The target is orotate phosphoribosyltransferase from Actinomycetes.

Target sequence: MSEPAPPSGVVRHGHFRYESGHHGDVWLELDLLASYPERLGAAARELARRLADQEADLVCGPLEGGAFVAQWVAAELGLRFGYTRRGAGGRYAAPDSPDLRGMRAIVVDDAVNAGAAVIATARELERRGCTVAALGAVMAGSHSGTRVGARLGVPYVYLHEIAGTLWEPAVCPLCARGVPAEG

Starting minibinder sequence: MLLFVVKKFTLKGNELAVWFFAFDQKDPEWEAELQKAADRFGLDIPSKTSGTVITKKRRYDWEINPNYKPKN

Here is the predicted structure of the unmutated complex.
Amino acid sequence: MSEPAPPSGVVRHGHFRYESGHHGDVWLELDLLASYPERLGAAARELARRLADQEADLVCGPLEGGAFVAQWVAAELGLRFGYTRRGAGGRYAAPDSPDLRGMRAIVVDDAVNAGAAVIATARELERRGCTVAALGAVMAGSHSGTRVGARLGVPYVYLHEIAGTLWEPAVCPLCARGVPAEG
Amino acid sequence: MLLFVVKKFTLKGNELAVWFFAFDQKDPEWEAELQKAADRFGLDIPSKTSGTVITKKRRYDWEINPNYKPKN
């Protein structure tokens, strides 16, 4: 019961450095998909339909692409929308307004691979007094379940699973072969 | 490591959500933490390594891999 294949041209193979500090061999080009609102909106509405079982008050995503997805999902589910913004040290911060205390939040992103942004978003929401109820993604790297889902301990909902590998830089075989990294 | 995965589906077989639980078997509390996670789904571990639970509206498929090798 596998997910449908992602749209052509959204998945790039190569050698990449991610926000988390990991190296990997897959990059998810969701900025192009997002430039077509009907396409991103359709994906986000399907994600929302799968998230409808979750009891939540808020859908929150890291800027930028995660927040775009979160707005569509929140609208489809009739929930509040929130976002976080990357700051110093890889931390993400939500705006001081509105008051988030006591809310149950669904965290979403357009792509979750190493997952630094969604983990940081979840931590910020917890700091602000939210309970994180679920994680959602349009595209999920194949190791994100154990690296992110297990770490957050919540149901993880995604439309497409993308094969790929994450490495610490010290053990990256693409570095060992001298392949130039992007990112 | 031990990996415990629960997948939730509609009765027609459309996947809705996945839970991932990972346990370090060197941690003396690992069995209790596994059972705590399983309790969320009404499962009594360790009698099986996989199974299916069907409710009125949902199907849950679960699997335990006690020899999971974390990647890099």

All structures and binding effects described here are computed, not measured.

The first variant combines L3->N and F20->N. In the starting binder, L3 on strand 1 rests against target T146, and F20 on strand 2 covers target G145, A150 and Y156. This variant is predicted to bind far more weakly than the start, which remains the incumbent. It has no reliable pose. Loss of nonpolar contact is a likely cause, but the two substitutions cannot be judged separately.

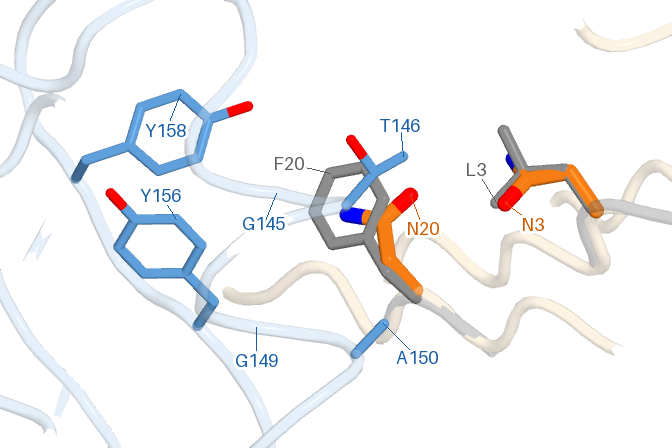
L3->N and F20->N overlaid on the incumbent's pose, with old side chains gray, new ones orange and target residues, including T146, A150 and Y156, blue. These views use one predicted model apiece and draw its polar contacts as dashes; some don't hold up in repeat predictions, and the text doesn't count them.

L3->Y alone alters the leucine that touches target T146. In the predictions, it appears to compromise binding severely, and L3 is kept. The tyrosine cannot be placed with confidence; its ring may be too bulky beside the target helix.

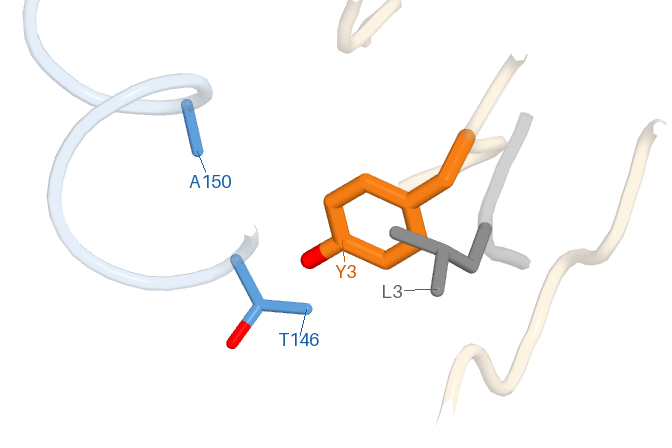
L3->Y with target T146 and A150.

L16->I replaces a strand 2 leucine lying against target R50 with its isomer. The computed verdict on binding is plainly worse, so L16 stays. The new contacts are uncertain, but branching nearer the backbone may fit the arginine's aliphatic stem less well.

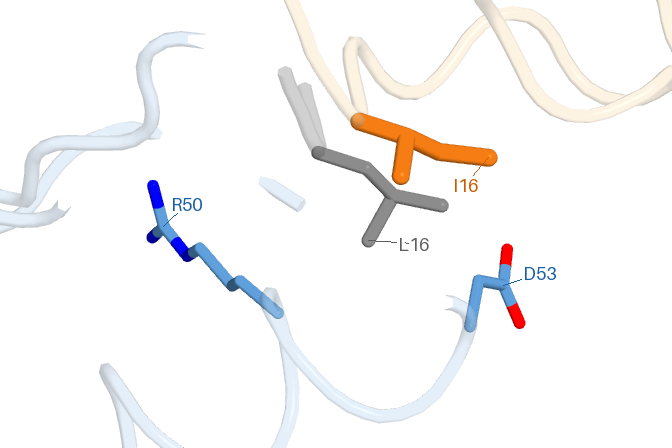
L16->I with target R50 and D53.

N14->E changes a binder loop residue that has no lasting contact with the target. The variant is expected to bind more strongly than the incumbent and takes its place. E14 forms a salt bridge with R49 on a target helix, and this added charge pair probably explains the gain.

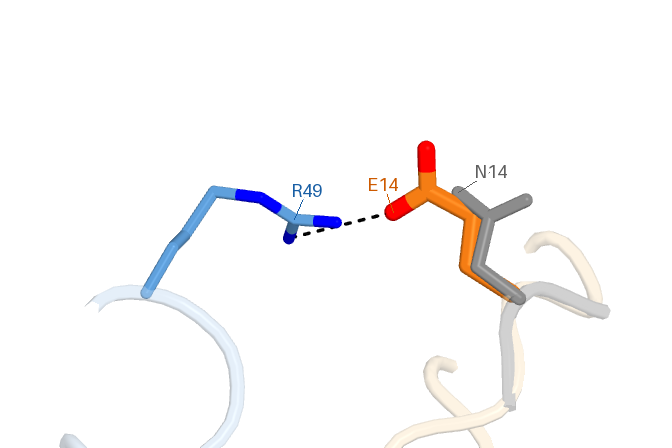
N14->E with target R49.

W19->Q and F20->H together alter two strand 2 aromatics, the first contacting target P155 and the second target G145, A150 and Y156. As modelled, the pair appears to weaken binding greatly and is dropped. No dependable pose emerges. More polar side chains presumably cover this surface poorly, though the share of each is unknown.

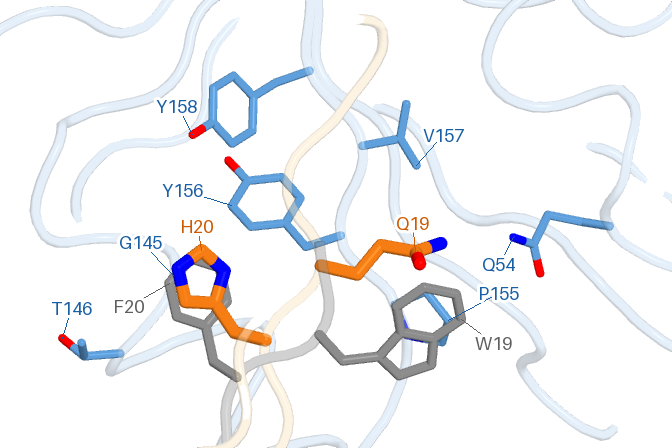
W19->Q and F20->H with target G145, P155, Y156 and nearby residues.

L16->Q puts an amide in place of the leucine beside target R50. The predicted binding verdict is much worse, and the incumbent stands. The pose is unresolved. Together with the isoleucine result, this suggests that both the shape and the nonpolar character of leucine matter here.

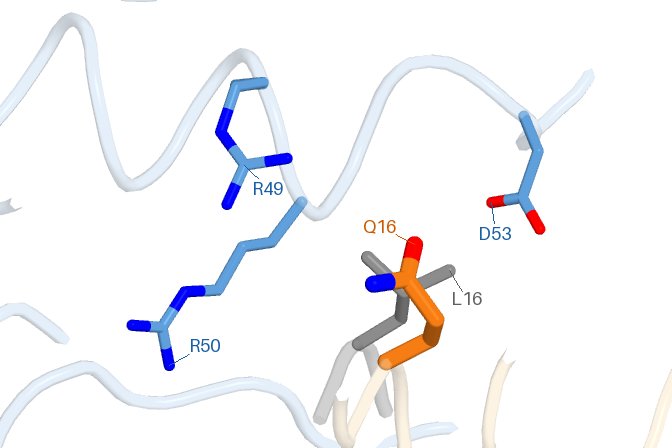
L16->Q with target R49, R50 and D53.

E15->Q removes the charge from a binder loop residue that only grazes target R50. The variant is predicted to bind more strongly and becomes the incumbent. Q15 makes a backbone hydrogen bond to R50 and also hydrogen-bonds to target Y158. Elsewhere, binder E14 gains a salt bridge with R50, binder V18 and K71 meet target Y158 and H143 respectively, and binder R40 loses its hydrogen bond to the backbone of target G153. An amide, able to donate as well as accept hydrogen bonds, may let the loop settle better between R50 and Y158.

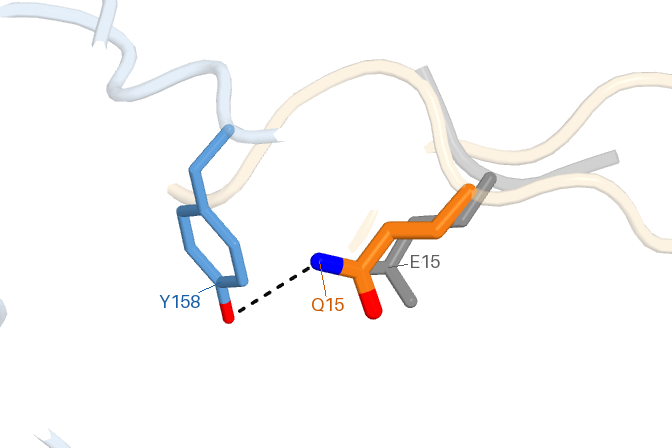
E15->Q with target Y158.

F20->I exchanges the ring now lying over target G145 and A150 for a branched aliphatic side chain. By the calculations, it appears to impair binding sharply, and F20 is retained. The variant has no trustworthy pose. Hydrophobicity alone seems insufficient, perhaps because a flat ring better suits the helix surface left open by glycine.

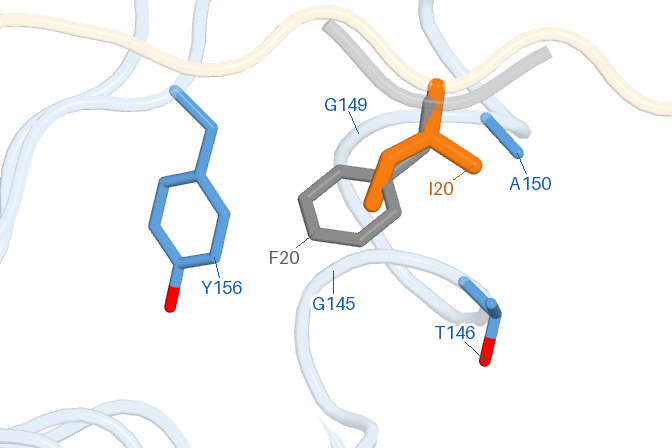
F20->I with target G145, A150 and their neighbours.

F20->T places a small hydroxyl-bearing residue at the same contact with target G145 and A150. The verdict on modelled binding is far worse, leaving the incumbent unchanged. Its contacts cannot be assigned, but threonine is probably too short and polar to cover this patch.

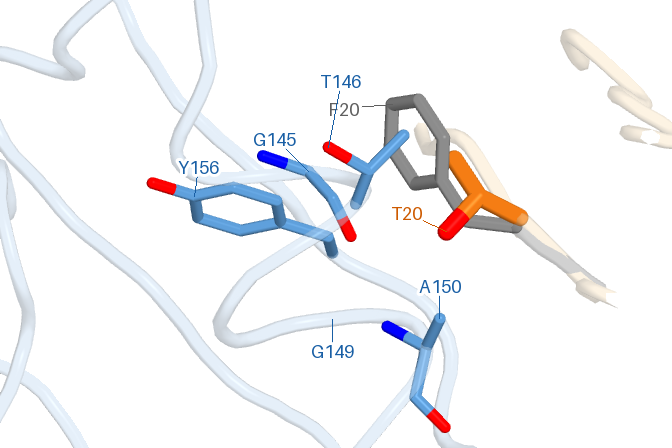
F20->T overlaid on the incumbent's pose, with target residues including G145 and A150.

Y68->H shortens a binder loop residue that both leans on and hydrogen-bonds to target T146. The variant is expected to bind on par with the incumbent and is not adopted. H68 hardly reaches T146, which suggests that the tyrosine's contacts contribute little.

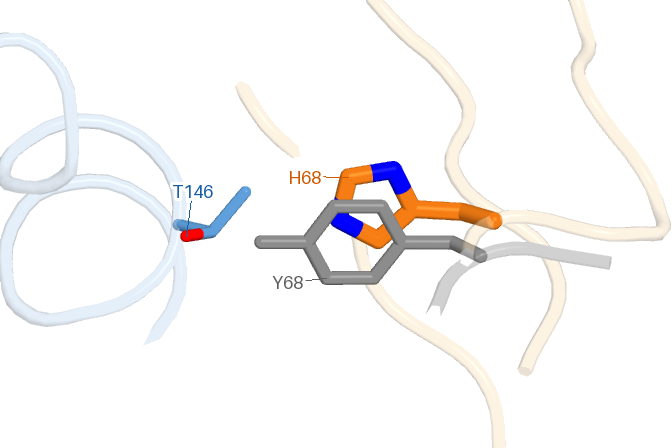
Y68->H with target T146.

A22->I and N72->F are made together. Binder A22, on strand 2, has no persistent target contact, while the C-terminal N72 hydrogen-bonds to the backbone of target L166 and touches target W167 and V171. In the predictions, the pair appears to boost binding, and both are carried forward. I22 sits against target T146 and A150, and binder F20 now also reaches T146. F72 keeps only the W167 contact. Fuller nonpolar coverage of the helix, aromatic contact with W167, or both could be responsible; neither substitution is tested alone.

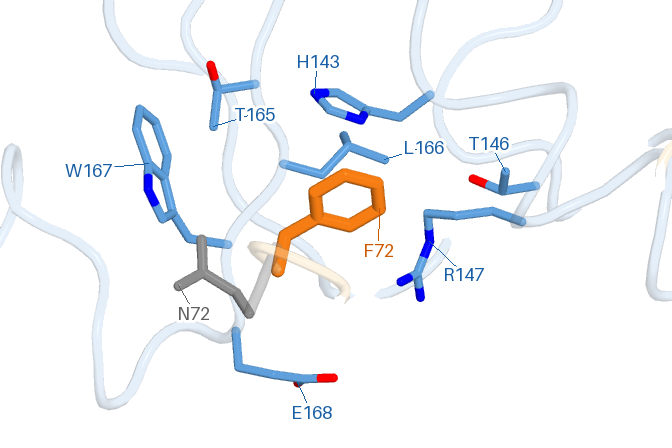
N72->F with target L166, W167 and surrounding residues.

The next variant pairs Q15->E with A17->S. Binder Q15 hydrogen-bonds to target R50 and Y158, and A17 on strand 2 lightly brushes target Q54, P155, Y156 and V157. The computed binding verdict is much worse, and neither is kept. E15 retains only glancing contact with R50 and Y158, as S17 does with P155 through V157. Binder E14 loses its salt bridge to R50, and binder K8 no longer rests against target D53. Undoing the Q15 hydrogen bonds likely contributes, although the added serine hydroxyl may carry its own cost.

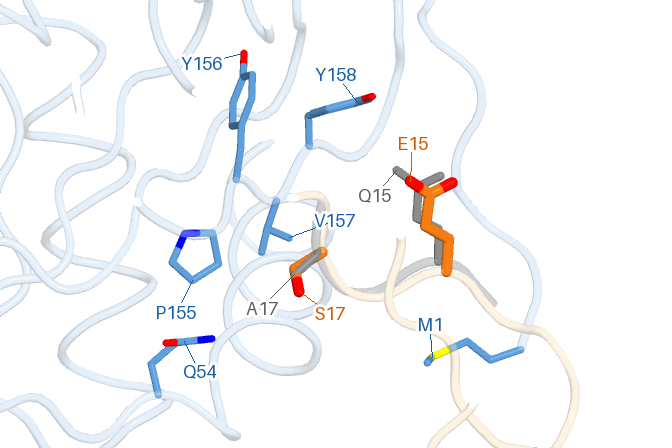
Q15->E and A17->S with target Q54 and P155 through Y158.

R58->D reverses the charge of a binder loop residue that forms a salt bridge with target D53. The variant is predicted to bind far more weakly than the incumbent, so R58 remains. D58 finds no stable partner on the target, and the packing of binder K8 against D53 is also lost. The likely cause is the broken charge pair, possibly compounded by repulsion between the aspartates.

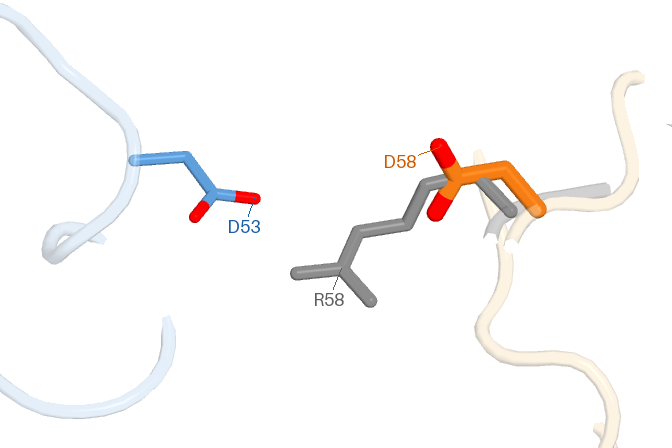
R58->D with target D53.

F20->W and F72->V enlarge the binder ring over target G145, T146 and A150 while shrinking the residue against target W167. As modelled, the combination appears neutral for binding, and the incumbent is retained. W20 keeps the helix contacts and extends to target Y156 and Y158, whereas V72 only skims target R147, L166 and W167. Position 20 thus seems to accept a larger aromatic, but a gain at one site could be masking a loss at the other.

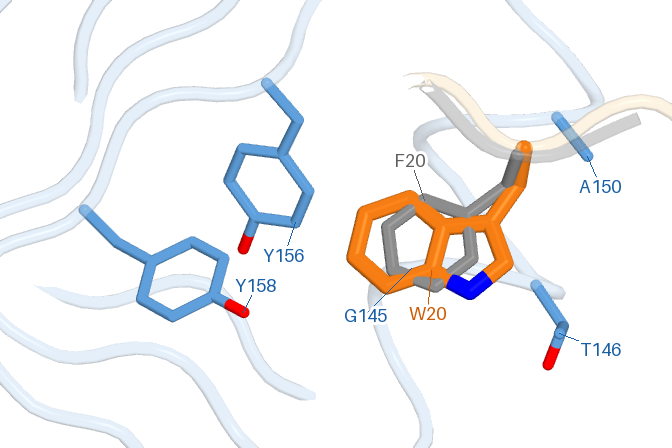
F20->W with target G145, T146, A150, Y156 and Y158.

V18->M alters the strand 2 residue that shares a backbone-to-backbone hydrogen bond with target Y156 and contacts target Y158. The predicted verdict on binding is far worse, and V18 stays. No reliable pose is obtained. Valine's branched side chain favors a strand conformation, so the longer, flexible methionine may disturb the pairing or crowd Y158.

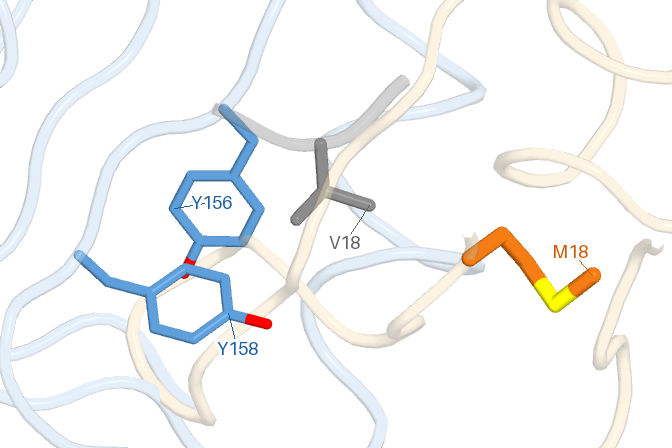
V18->M overlaid on the incumbent's pose, with target Y156 and Y158.

W19->L replaces the strand 2 indole that lies against target P155. The variant is expected to bind much more weakly than the incumbent and is set aside. Its placement is uncertain. Proline rings often stack well on aromatic faces, an interaction leucine probably cannot replace.

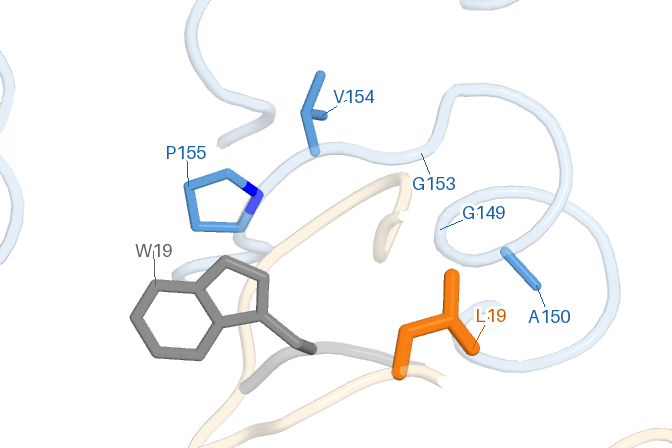
W19->L overlaid on the incumbent's pose, with target residues including V154 and P155.

The best design overall carries N14->E, E15->Q, A22->I and N72->F. It is predicted to bind far better than the start, and its interface is modelled with confidence.

Final sequence: MLLFVVKKFTLKGEQLAVWFFIFDQKDPEWEAELQKAADRFGLDIPSKTSGTVITKKRRYDWEINPNYKPKF

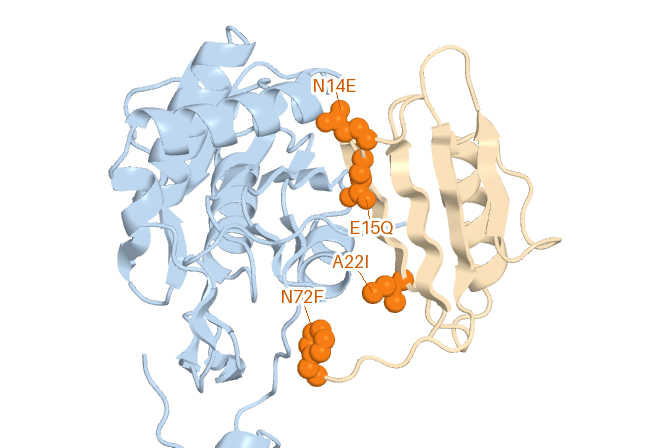
The whole final complex, with the target pale blue, the binder pale orange and the side chains that differ from the start as orange spheres.

Against this target, the predictions favor a binder strand that pairs with the backbone of target Y156 and presents well-fitted nonpolar side chains. These are leucine at 16 against target R50, valine at 18 against Y158, tryptophan at 19 on P155, and phenylalanine, or possibly tryptophan, at 20 over G145, T146 and A150. Leucine at binder position 3 adds to the cover of that helix. Isoleucine at 22 and phenylalanine at 72 are favored as a pair, while position 68 accepts tyrosine or histidine.

Around this core, the predictions favor complementary polar groups: glutamate at binder position 14 for target R49 and R50, neutral glutamine at 15 for target R50 and Y158, and binder K8 and R58 facing target D53. They argue against an acid at 58, small polar or aliphatic replacements for the aromatics at 19 and 20, tyrosine at 3, methionine at 18, and glutamine or even isoleucine at 16.